# Editing a minibinder against a bacterial PH domain-containing protein

The target is a bacterial PH domain-containing protein.

Target sequence: MVSDTRLFRLAGGQSRDPAVEAWLRADSHPLRERARSWFNALRSQGGDVIELLHDGHPTACVGDLPFAYVNLFATHLNVGFYFGAVLPDPSRILSGNGRFMRHVKISLGDTANDAPLHALLAAAYEDVRARHAAQKQTNPE

Starting binder sequence: MTDEERLARVKRRIRQTAREQGGSPESGGFSALHFLDQVDDPEDLDVLAAMLARNPRFAPFLAAFEAALR

Backbone model:
């Protein structure tokens, strides 16, 4: 279980990554400001949140464990969760067919899911903190 | 070919390629299916192609993408 080497582990995260900053300040995509706001909410979950640009989009981690990302498409943005399948989702806003990964789709002008999405961000952060603490307990440095 | 048909063909071909590749993390199939799950509209196909082009481990999936649109 904790030895599953197919789960994503990402090295090289930073407290403030210049590549992430460049992405957040990039051109005037109609949803860029919404994407920036959601990533700022992710980076604000705790003082132990670090970040990197992974596969072209901003990714939030605790240690080497990613927990969420923001990605832009032509007509929507996604807020994604690496362990989304285990998160409480009483409003049923998560989508995806992976074993663990899920995402929430946000279209232009759509704020209907903002409150439950904030709850998912917090739950995802708490989940990854628990996983990180368990990893340190089994692999002390 | 309609835009909806383009999207359906791309999804079918990439899923088939992922099944043929097996489950190796180095094969890229896990990440390719993850990207595919995020593509809802035909105009997002260019974003998918750009993601598949970023890393050589996705080369079979980029080839499947291109074949689906011939």
């Amino acid at each position: 279980m904790v030895s599953d080497t197919r789960l994503f582990r990402l090295a090289g995260g930073q407290s403030r990554d210049p590549a992430v900053e460049a992405w957040l300040r990039a051109d005037s995509h109609p949803l860029r400001e919404r994407a920036r706001s959601w990533f700022n909410a992710l980076r604000s979950q705790g003082g132990d949140v670090i970040e990197l640009l992974h596969d072209g989009h901003p990714t939030a981690c605790v240690g080497d464990l990613p927990f969420a990302y923001v990605n832009l498409f032509a007509t929507h943005l996604n807020v994604g969760f690496y362990f989304g399948a285990v998160l409480p989702d009483p409003s049923r806003i998560l989508s995806g067919n992976g074993r663990f990964m899920r995402h929430v789709k946000i279209s232009l002008g759509d704020t209907a899911n903002d409150a439950p999405l904030h709850a998912l961000l917090a739950a995802a952060y708490e989940d990854v903190r628990a996983r990180h603490a368990a990893q340190k307990q089994t692999n002390p440095e | 070919m309609t835009d909806e048909e383009r999207l359906a063909r791309v999804k079918r071909r990439i899923r088939q390629t992922a099944r043929e590749q097996g489950g190796s993390p180095e094969s890229g199939g896990f990440s390719a299916l993850h990207f595919l799950d995020q593509v809802d509209d035909p105009e997002d196909l260019d974003v998918l192609a750009a993601m598949l082009a970023r890393n050589p481990r996705f080369a079979p999936f980029l080839a499947a993408f291109e074949a689906a649109l011939r």

Every structure and every effect on binding described here is a computed prediction, not a measurement.

## Trial 1: V47L+R54Y

In the binder's third helix, Val47 rests against the target's Phe73, while Arg54 grazes the target's Asp55 and Gly56. Would you rate V47L+R54Y as positive, negative or null for predicted affinity?

Result: Negative, most likely. The variant cannot be placed on the target reliably, so there are no new contacts to read. Either replacement could fit poorly, and the pairing hides which matters. The starting design stays.

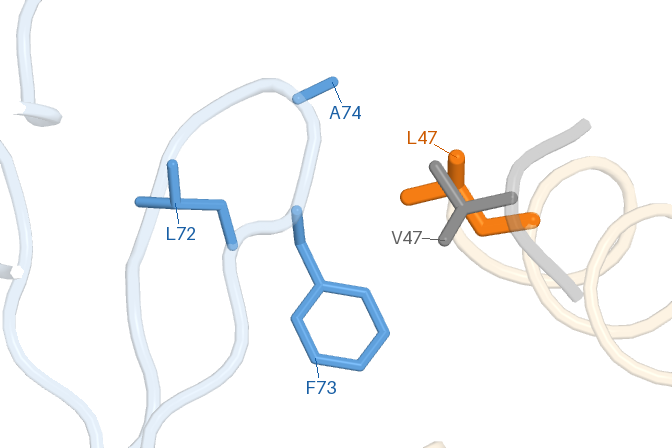
V47L beside the target's Leu72, Phe73 and Ala74, with the old side chain in gray, the new one in orange and target residues in blue. Only one of the repeated predictions is pictured each time, with dashes for its possible hydrogen bonds; the text counts only contacts that most of the models share.

## Trial 2: E43N+D44R

Earlier in that helix, binder Glu43 brushes the target's Thr75, and Asp44 lies against Phe73. Is E43N+D44R predicted to bind better than, worse than or the same as the best design so far?

Result: Much worse. No dependable binding arrangement emerges. The pair removes neighboring negative charges and adds a long, positive side chain, which may suit the target's Phe73 loop badly. Neither edit is kept.

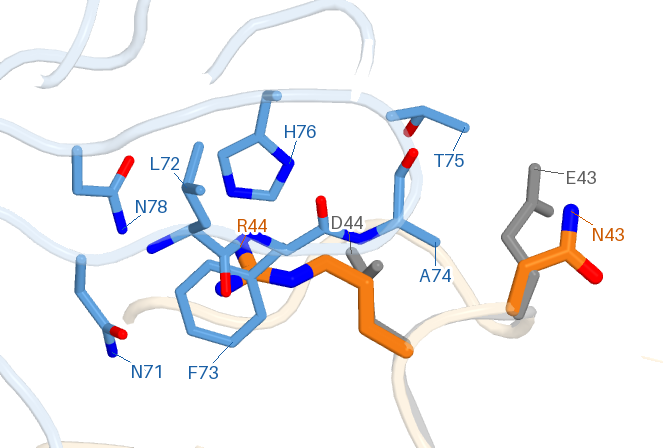
E43N+D44R laid onto the earlier design's pose, near the target's Phe73, Ala74 and Thr75.

## Trial 3: D41N+D44Q

Binder Asp41, in the loop before the third helix, only skims the target's Lys105, while Asp44 meets Phe73. Does D41N+D44Q retain, exceed or fall short of the predicted binding of the best design so far?

Result: It falls far short, and the modelled complex is again uncertain. Amides preserve polarity but remove charge, and glutamine is longer than aspartate. Either difference could matter. Both aspartates stay.

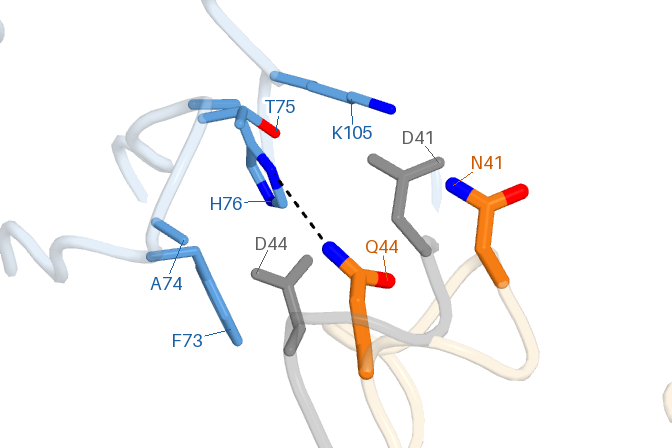
D41N+D44Q with the target's Phe73, His76 and Lys105.

## Trial 4: V39K+D44V

Binder Val39, another loop residue, makes glancing contact with Phe73, the target ring that Asp44 leans on. True or false: V39K+D44V costs the binder some predicted binding.

Result: True, and the loss is large. The variant finds no convincing position on the target and is dropped. Losing Asp44 is the common thread in the recent setbacks, though each includes another edit that could be responsible.

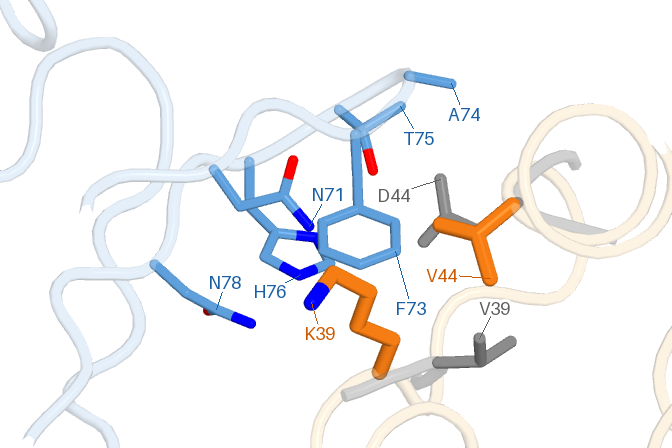
V39K+D44V laid onto the earlier design's pose, near the target's Asn71, Phe73 and His76.

## Trial 5: H34N

His34, in the binder's second helix, sits against the target's Tyr69 and Met101. What would you expect H34N to do to binding strength, if anything?

Result: It is predicted to strengthen binding greatly. Asn34 keeps the Met101 contact and hydrogen-bonds to Tyr69. Binder Gln38 shifts its packing from Tyr69 to Asn78 and His103, Asp40 settles against the target's His76, and Phe30 eases off Met101.

The compact amide probably meets the tyrosine hydroxyl better than the histidine ring does, letting its neighbors settle against the target's strands. This becomes the best design so far.

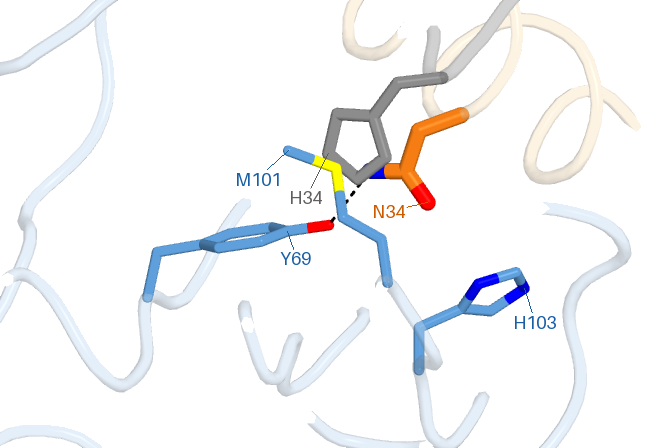
H34N among the target's Tyr69, Met101 and His103.

## Trial 6: F35I+R54A

Phe35, in the binder's second helix, lies against the target's Asp55 and His57, and Arg54 now rests on Gly56. Up, down or flat: where does F35I+R54A send predicted binding?

Result: Flat. Ile35 gives up those contacts and just grazes Phe73, while Ala54 touches Asp55. Neither the plain ring nor the long arginine appears essential, although the edits could offset each other. They are not carried forward.

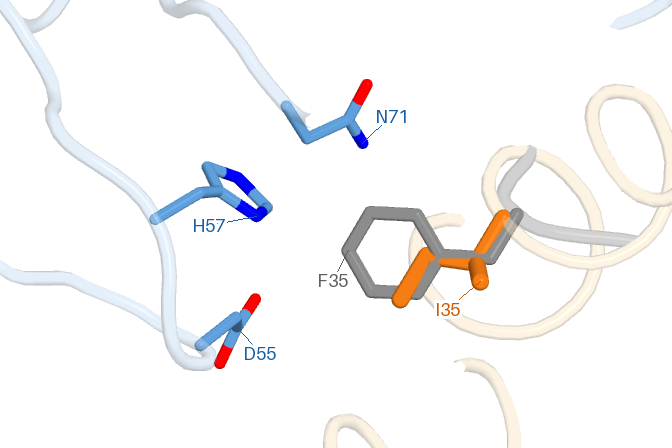
F35I with the target's Asp55, His57 and Asn71.

## Trial 7: F30L+F35Y

Phe30, also in the binder's second helix, has only a faint contact with the target's Met101, while Phe35 covers Asp55 and His57. Is F30L+F35Y positive, negative or null for predicted affinity?

Result: Positive, most likely. Leu30 remains marginal. Tyr35 preserves the ring's packing, extends it to Tyr69, and hydrogen-bonds to Asp55 and His57. A hydroxyl suits these polar partners, making tyrosine the likelier contributor, though this trial cannot separate the edits. Both join Asn34 in the best design so far.

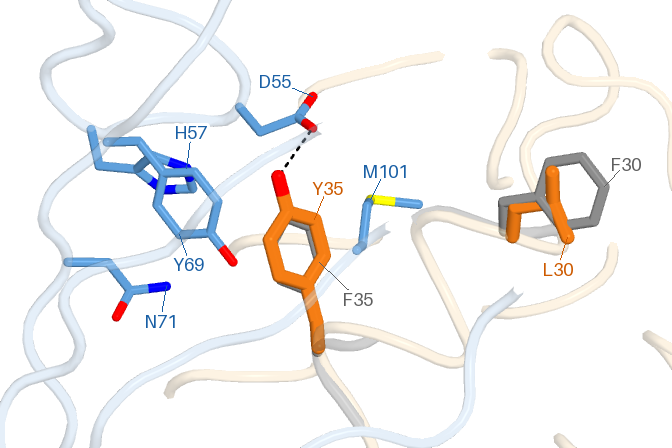
F30L+F35Y with the target's Asp55, His57, Tyr69 and Met101.

## Trial 8: D41H+A63E

Binder Asp41 now skims the target's Thr75, and Ala63, in the fourth helix, has no lasting contact with the target. Should D41H+A63E bind better than, worse than or the same as the best design so far?

Result: About the same, by prediction. His41 is just as peripheral, and Glu63 finds no partner. Both positions seem too far from the main interface to matter much, and neither edit is adopted.

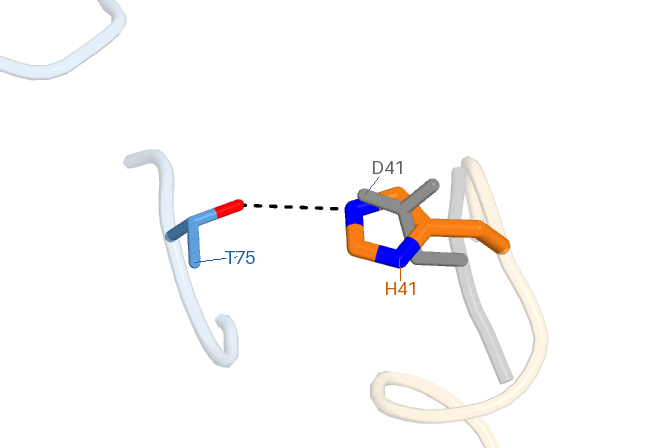
D41H near the target's Thr75.

## Trial 9: D41H

Here Asp41, with its light touch on the target's Thr75, changes alone. Does D41H retain, exceed or fall short of the current predicted binding?

Result: It retains it. His41 still only brushes Thr75, so the negative charge here looks dispensable. That points to position 44 as the likelier problem in trial 3. Asp41 stays.

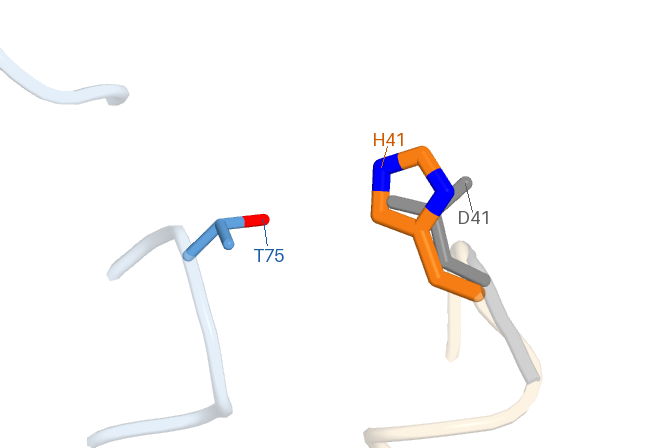
D41H as a single edit, beside the target's Thr75.

## Trial 10: D44Y

In the best design so far, binder Asp44 lies against the target's Phe73 and hydrogen-bonds to the backbone of Ala74. True or false: D44Y gives up some predicted binding.

Result: True, a great deal. No trustworthy placement remains, and this time the edit stands alone. A short carboxylate is well suited to accepting a hydrogen bond from a loop's backbone. Tyrosine probably cannot reproduce that geometry, and the same may hold for the arginine, glutamine and valine tried earlier. Asp44 is kept.

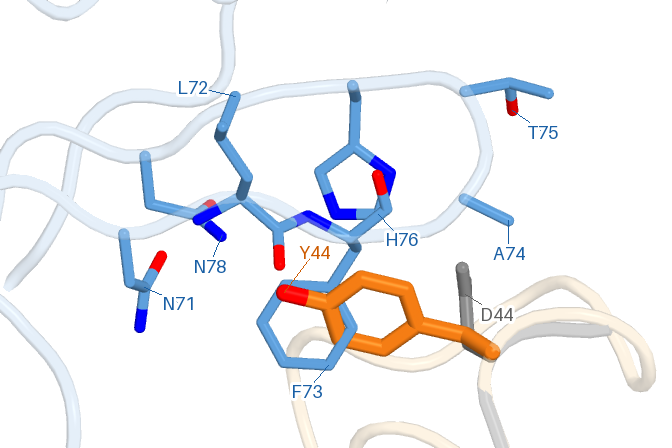
D44Y laid onto the earlier design's pose, beside the target's Phe73 and Ala74.

## Trial 11: G23I+M51K

Binder Gly23 sits in a loop without steady contact with the target. Met51, in the third helix, rests on the target's Asn71 and Phe73. What, if anything, should G23I+M51K do to binding strength?

Result: Probably nothing, going by the prediction. Ile23 stays clear of the target. Lys51 leaves Phe73 and hydrogen-bonds to His57, Asn71 and the Asp55 backbone, while binder Glu26 reaches the target's Gly98 and Arg99.

However, Asn34 loses its hydrogen bond to Tyr69, and Tyr35 loses both its bond to His57 and its packing on Tyr69. Gains and losses appear to cancel, and the pair is set aside.

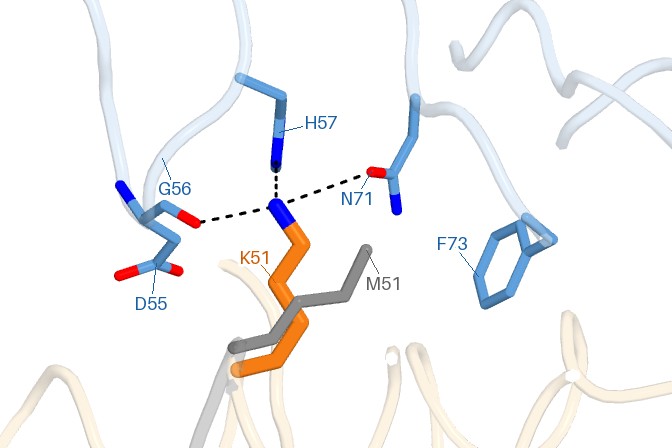
M51K among the target's Asp55, His57, Asn71 and Phe73.

## Trial 12: V47I

Binder Val47 presses against the target's Phe73. Does V47I move predicted binding up or down, or leave it flat?

Result: Flat. Ile47 holds on to Phe73 and also reaches Ala74. Isoleucine shares valine's branching near the backbone, which may preserve the fit, but the added contact brings no clear benefit. Val47 stays.

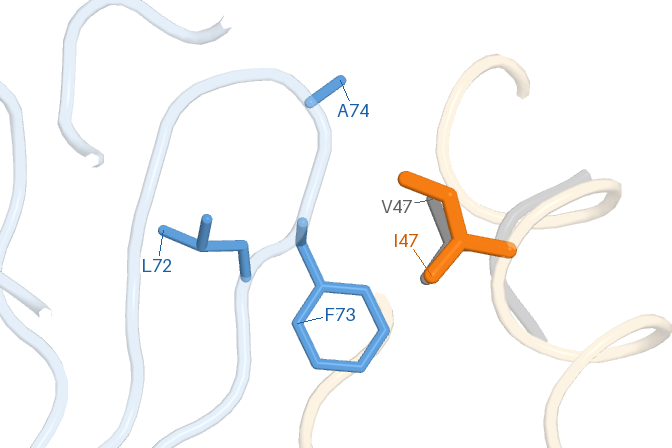
V47I beside the target's Leu72, Phe73 and Ala74.

## Trial 13: Q38E

Gln38, in the binder's second helix, hydrogen-bonds to the target's Tyr69, Asn71 and Asn78, and through its backbone to His76. It also nestles against Phe73, Asn78 and His103. Would you rate Q38E as positive, negative or null for predicted affinity?

Result: Strongly negative, most likely. Glu38 keeps most of those contacts and adds packing on Tyr69, but the hydrogen bond to Asn71 disappears. Binder Met51 also loses touch with Asn71.

Glutamine can both donate and accept hydrogen bonds, whereas charged glutamate only accepts. Losing the donor and placing a charge in a snug site probably explains the cost. Gln38 remains.

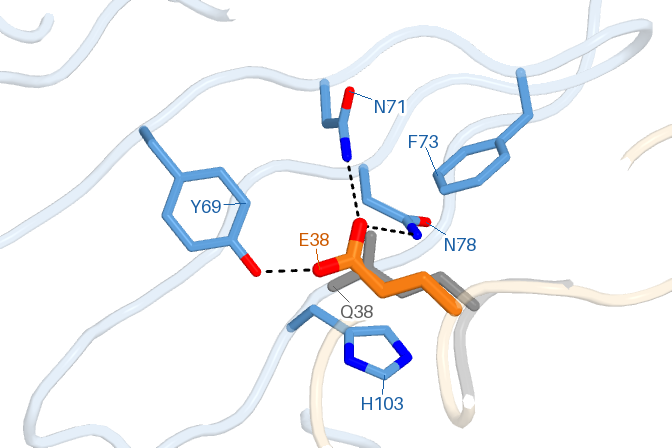
Q38E among the target's Tyr69, Asn71, Phe73, Asn78 and His103.

## Trial 14: Y35W

Binder Tyr35 hydrogen-bonds to the target's Asp55 and His57 while lying against them and Tyr69. Is Y35W predicted to bind better than, worse than or the same as the best design so far?

Result: Worse. Trp35 still covers Asp55 and His57, but the hydrogen bonds and the Tyr69 contact are gone. A larger ring apparently cannot replace a well-placed hydroxyl, so Tyr35 stays.

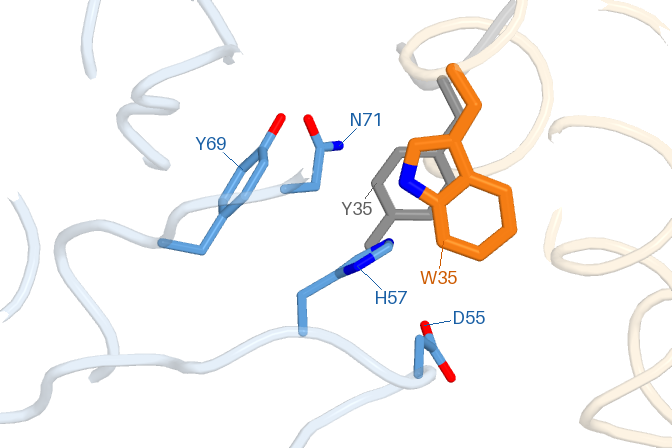
Y35W with the target's Asp55, His57 and Tyr69.

## Trial 15: L30F

Binder Leu30 just reaches the target's Met101, and this edit restores the starting residue. Does L30F retain, exceed or fall short of the current predicted binding?

Result: It retains it. Phe30 touches Met101 just as lightly. Since Tyr35 gives about the same outcome with either residue here, the gain in trial 7 can be credited to F35Y. Leu30 stays.

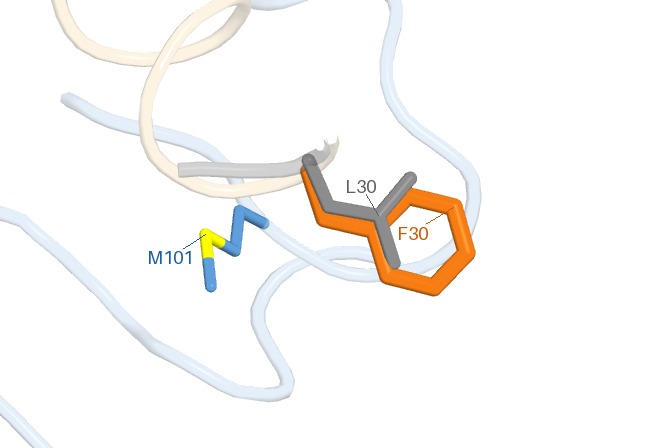
L30F near the target's Met101.

## Trial 16: V47R

Binder Val47 offers a small, nonpolar surface to the target's Phe73. True or false: V47R costs some predicted binding.

Result: True. Arg47 contacts Leu72 and Phe73 and hydrogen-bonds to the Leu72 backbone, but binder Tyr35 loses its packing on Tyr69. The long, charged side chain may nudge the binder out of its preferred fit. With valine and isoleucine comparable, a compact nonpolar residue seems best here, and Val47 is kept.

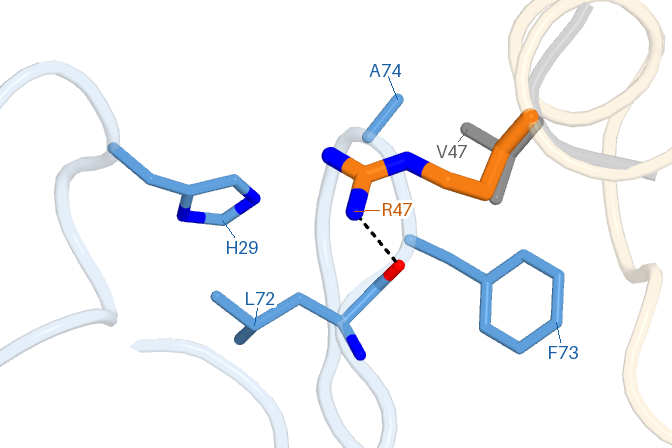
V47R beside the target's Leu72, Phe73 and Ala74.

## Trial 17: G23I+E43R

Binder Gly23 has no steady partner on the target, and Glu43 now grazes the target's Ala74. What would you expect G23I+E43R to do to binding strength?

Result: It is predicted to weaken binding. Ile23 remains out of contact, and Arg43 only skims Ala74 and Thr75. Elsewhere, Leu30 settles onto Met101, but Tyr35 slips off Tyr69, Gln38 loses its hydrogen bond to Asn71, and Met51 parts from Asn71.

The edited residues' own contacts do not explain these shifts, and neither edit can be singled out. Both are dropped.

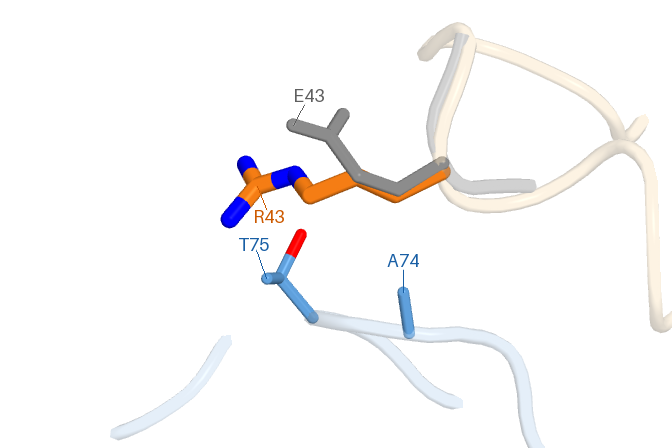
E43R near the target's Ala74 and Thr75.

## Trial 18: N34Q

Binder Asn34 hydrogen-bonds to the target's Tyr69 and rests on Met101. Up, down or flat: how does N34Q affect predicted binding?

Result: Down. Gln34 keeps Met101 but hydrogen-bonds to His103 instead of Tyr69, and binder Gln38 loses its bond to Asn78. The extra methylene probably carries the amide past its best partner. Like histidine, glutamine seems too large here, so Asn34 stays.

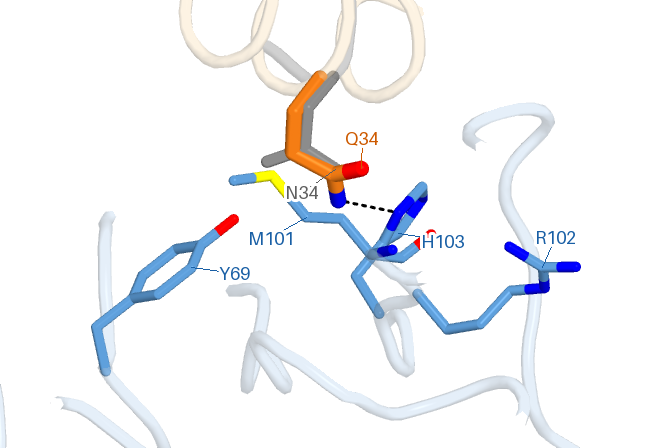
N34Q among the target's Tyr69, Met101 and His103.

## What this target wants from a binder

The best design overall comes from trial 7 and carries F30L+H34N+F35Y. It is predicted to bind far better than the starting design, with a confidently modelled interface.

Final binder sequence: MTDEERLARVKRRIRQTAREQGGSPESGGLSALNYLDQVDDPEDLDVLAAMLARNPRFAPFLAAFEAALR

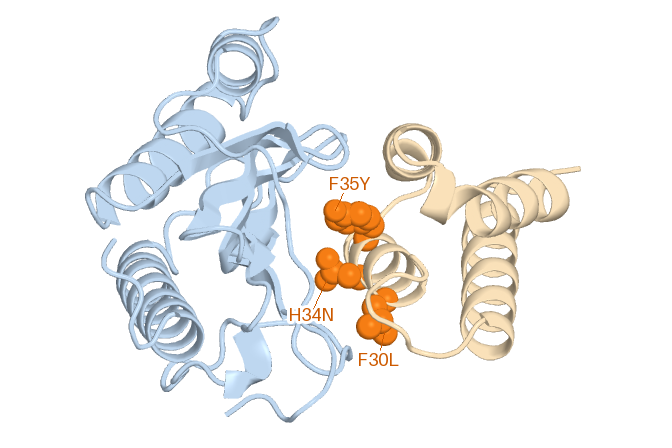
The whole final complex, with the target in pale blue, the binder in pale orange and side chains that differ from the start as orange spheres.

The predictions favor precisely sized polar side chains on the binder's second helix. Position 34 suits a short amide that reaches the target's Tyr69. Position 35 suits tyrosine, with its hydroxyl meeting Asp55 and His57. Position 38 suits a neutral glutamine linking Tyr69, Asn71 and Asn78.

Around the target's Phe73 loop, they favor Asp44 for its backbone hydrogen bond to Ala74, and valine or isoleucine at 47. Met51 adds packing, though a variant with lysine there fares similarly. Binder Asp40 and Arg57 form salt bridges with the target's Lys105 and Asp55, respectively, and Phe58 rests on Asp55, but no trial tests these positions. Positions 30, 41 and 63 tolerate the changes tried.

The predictions argue against replacing Asp44, putting a negative charge at 38, enlarging the side chains at 34 or 35, or placing arginine at 47. They also caution against trading the bonds around the target's Tyr69, Asn71 and Asn78 for new contacts elsewhere.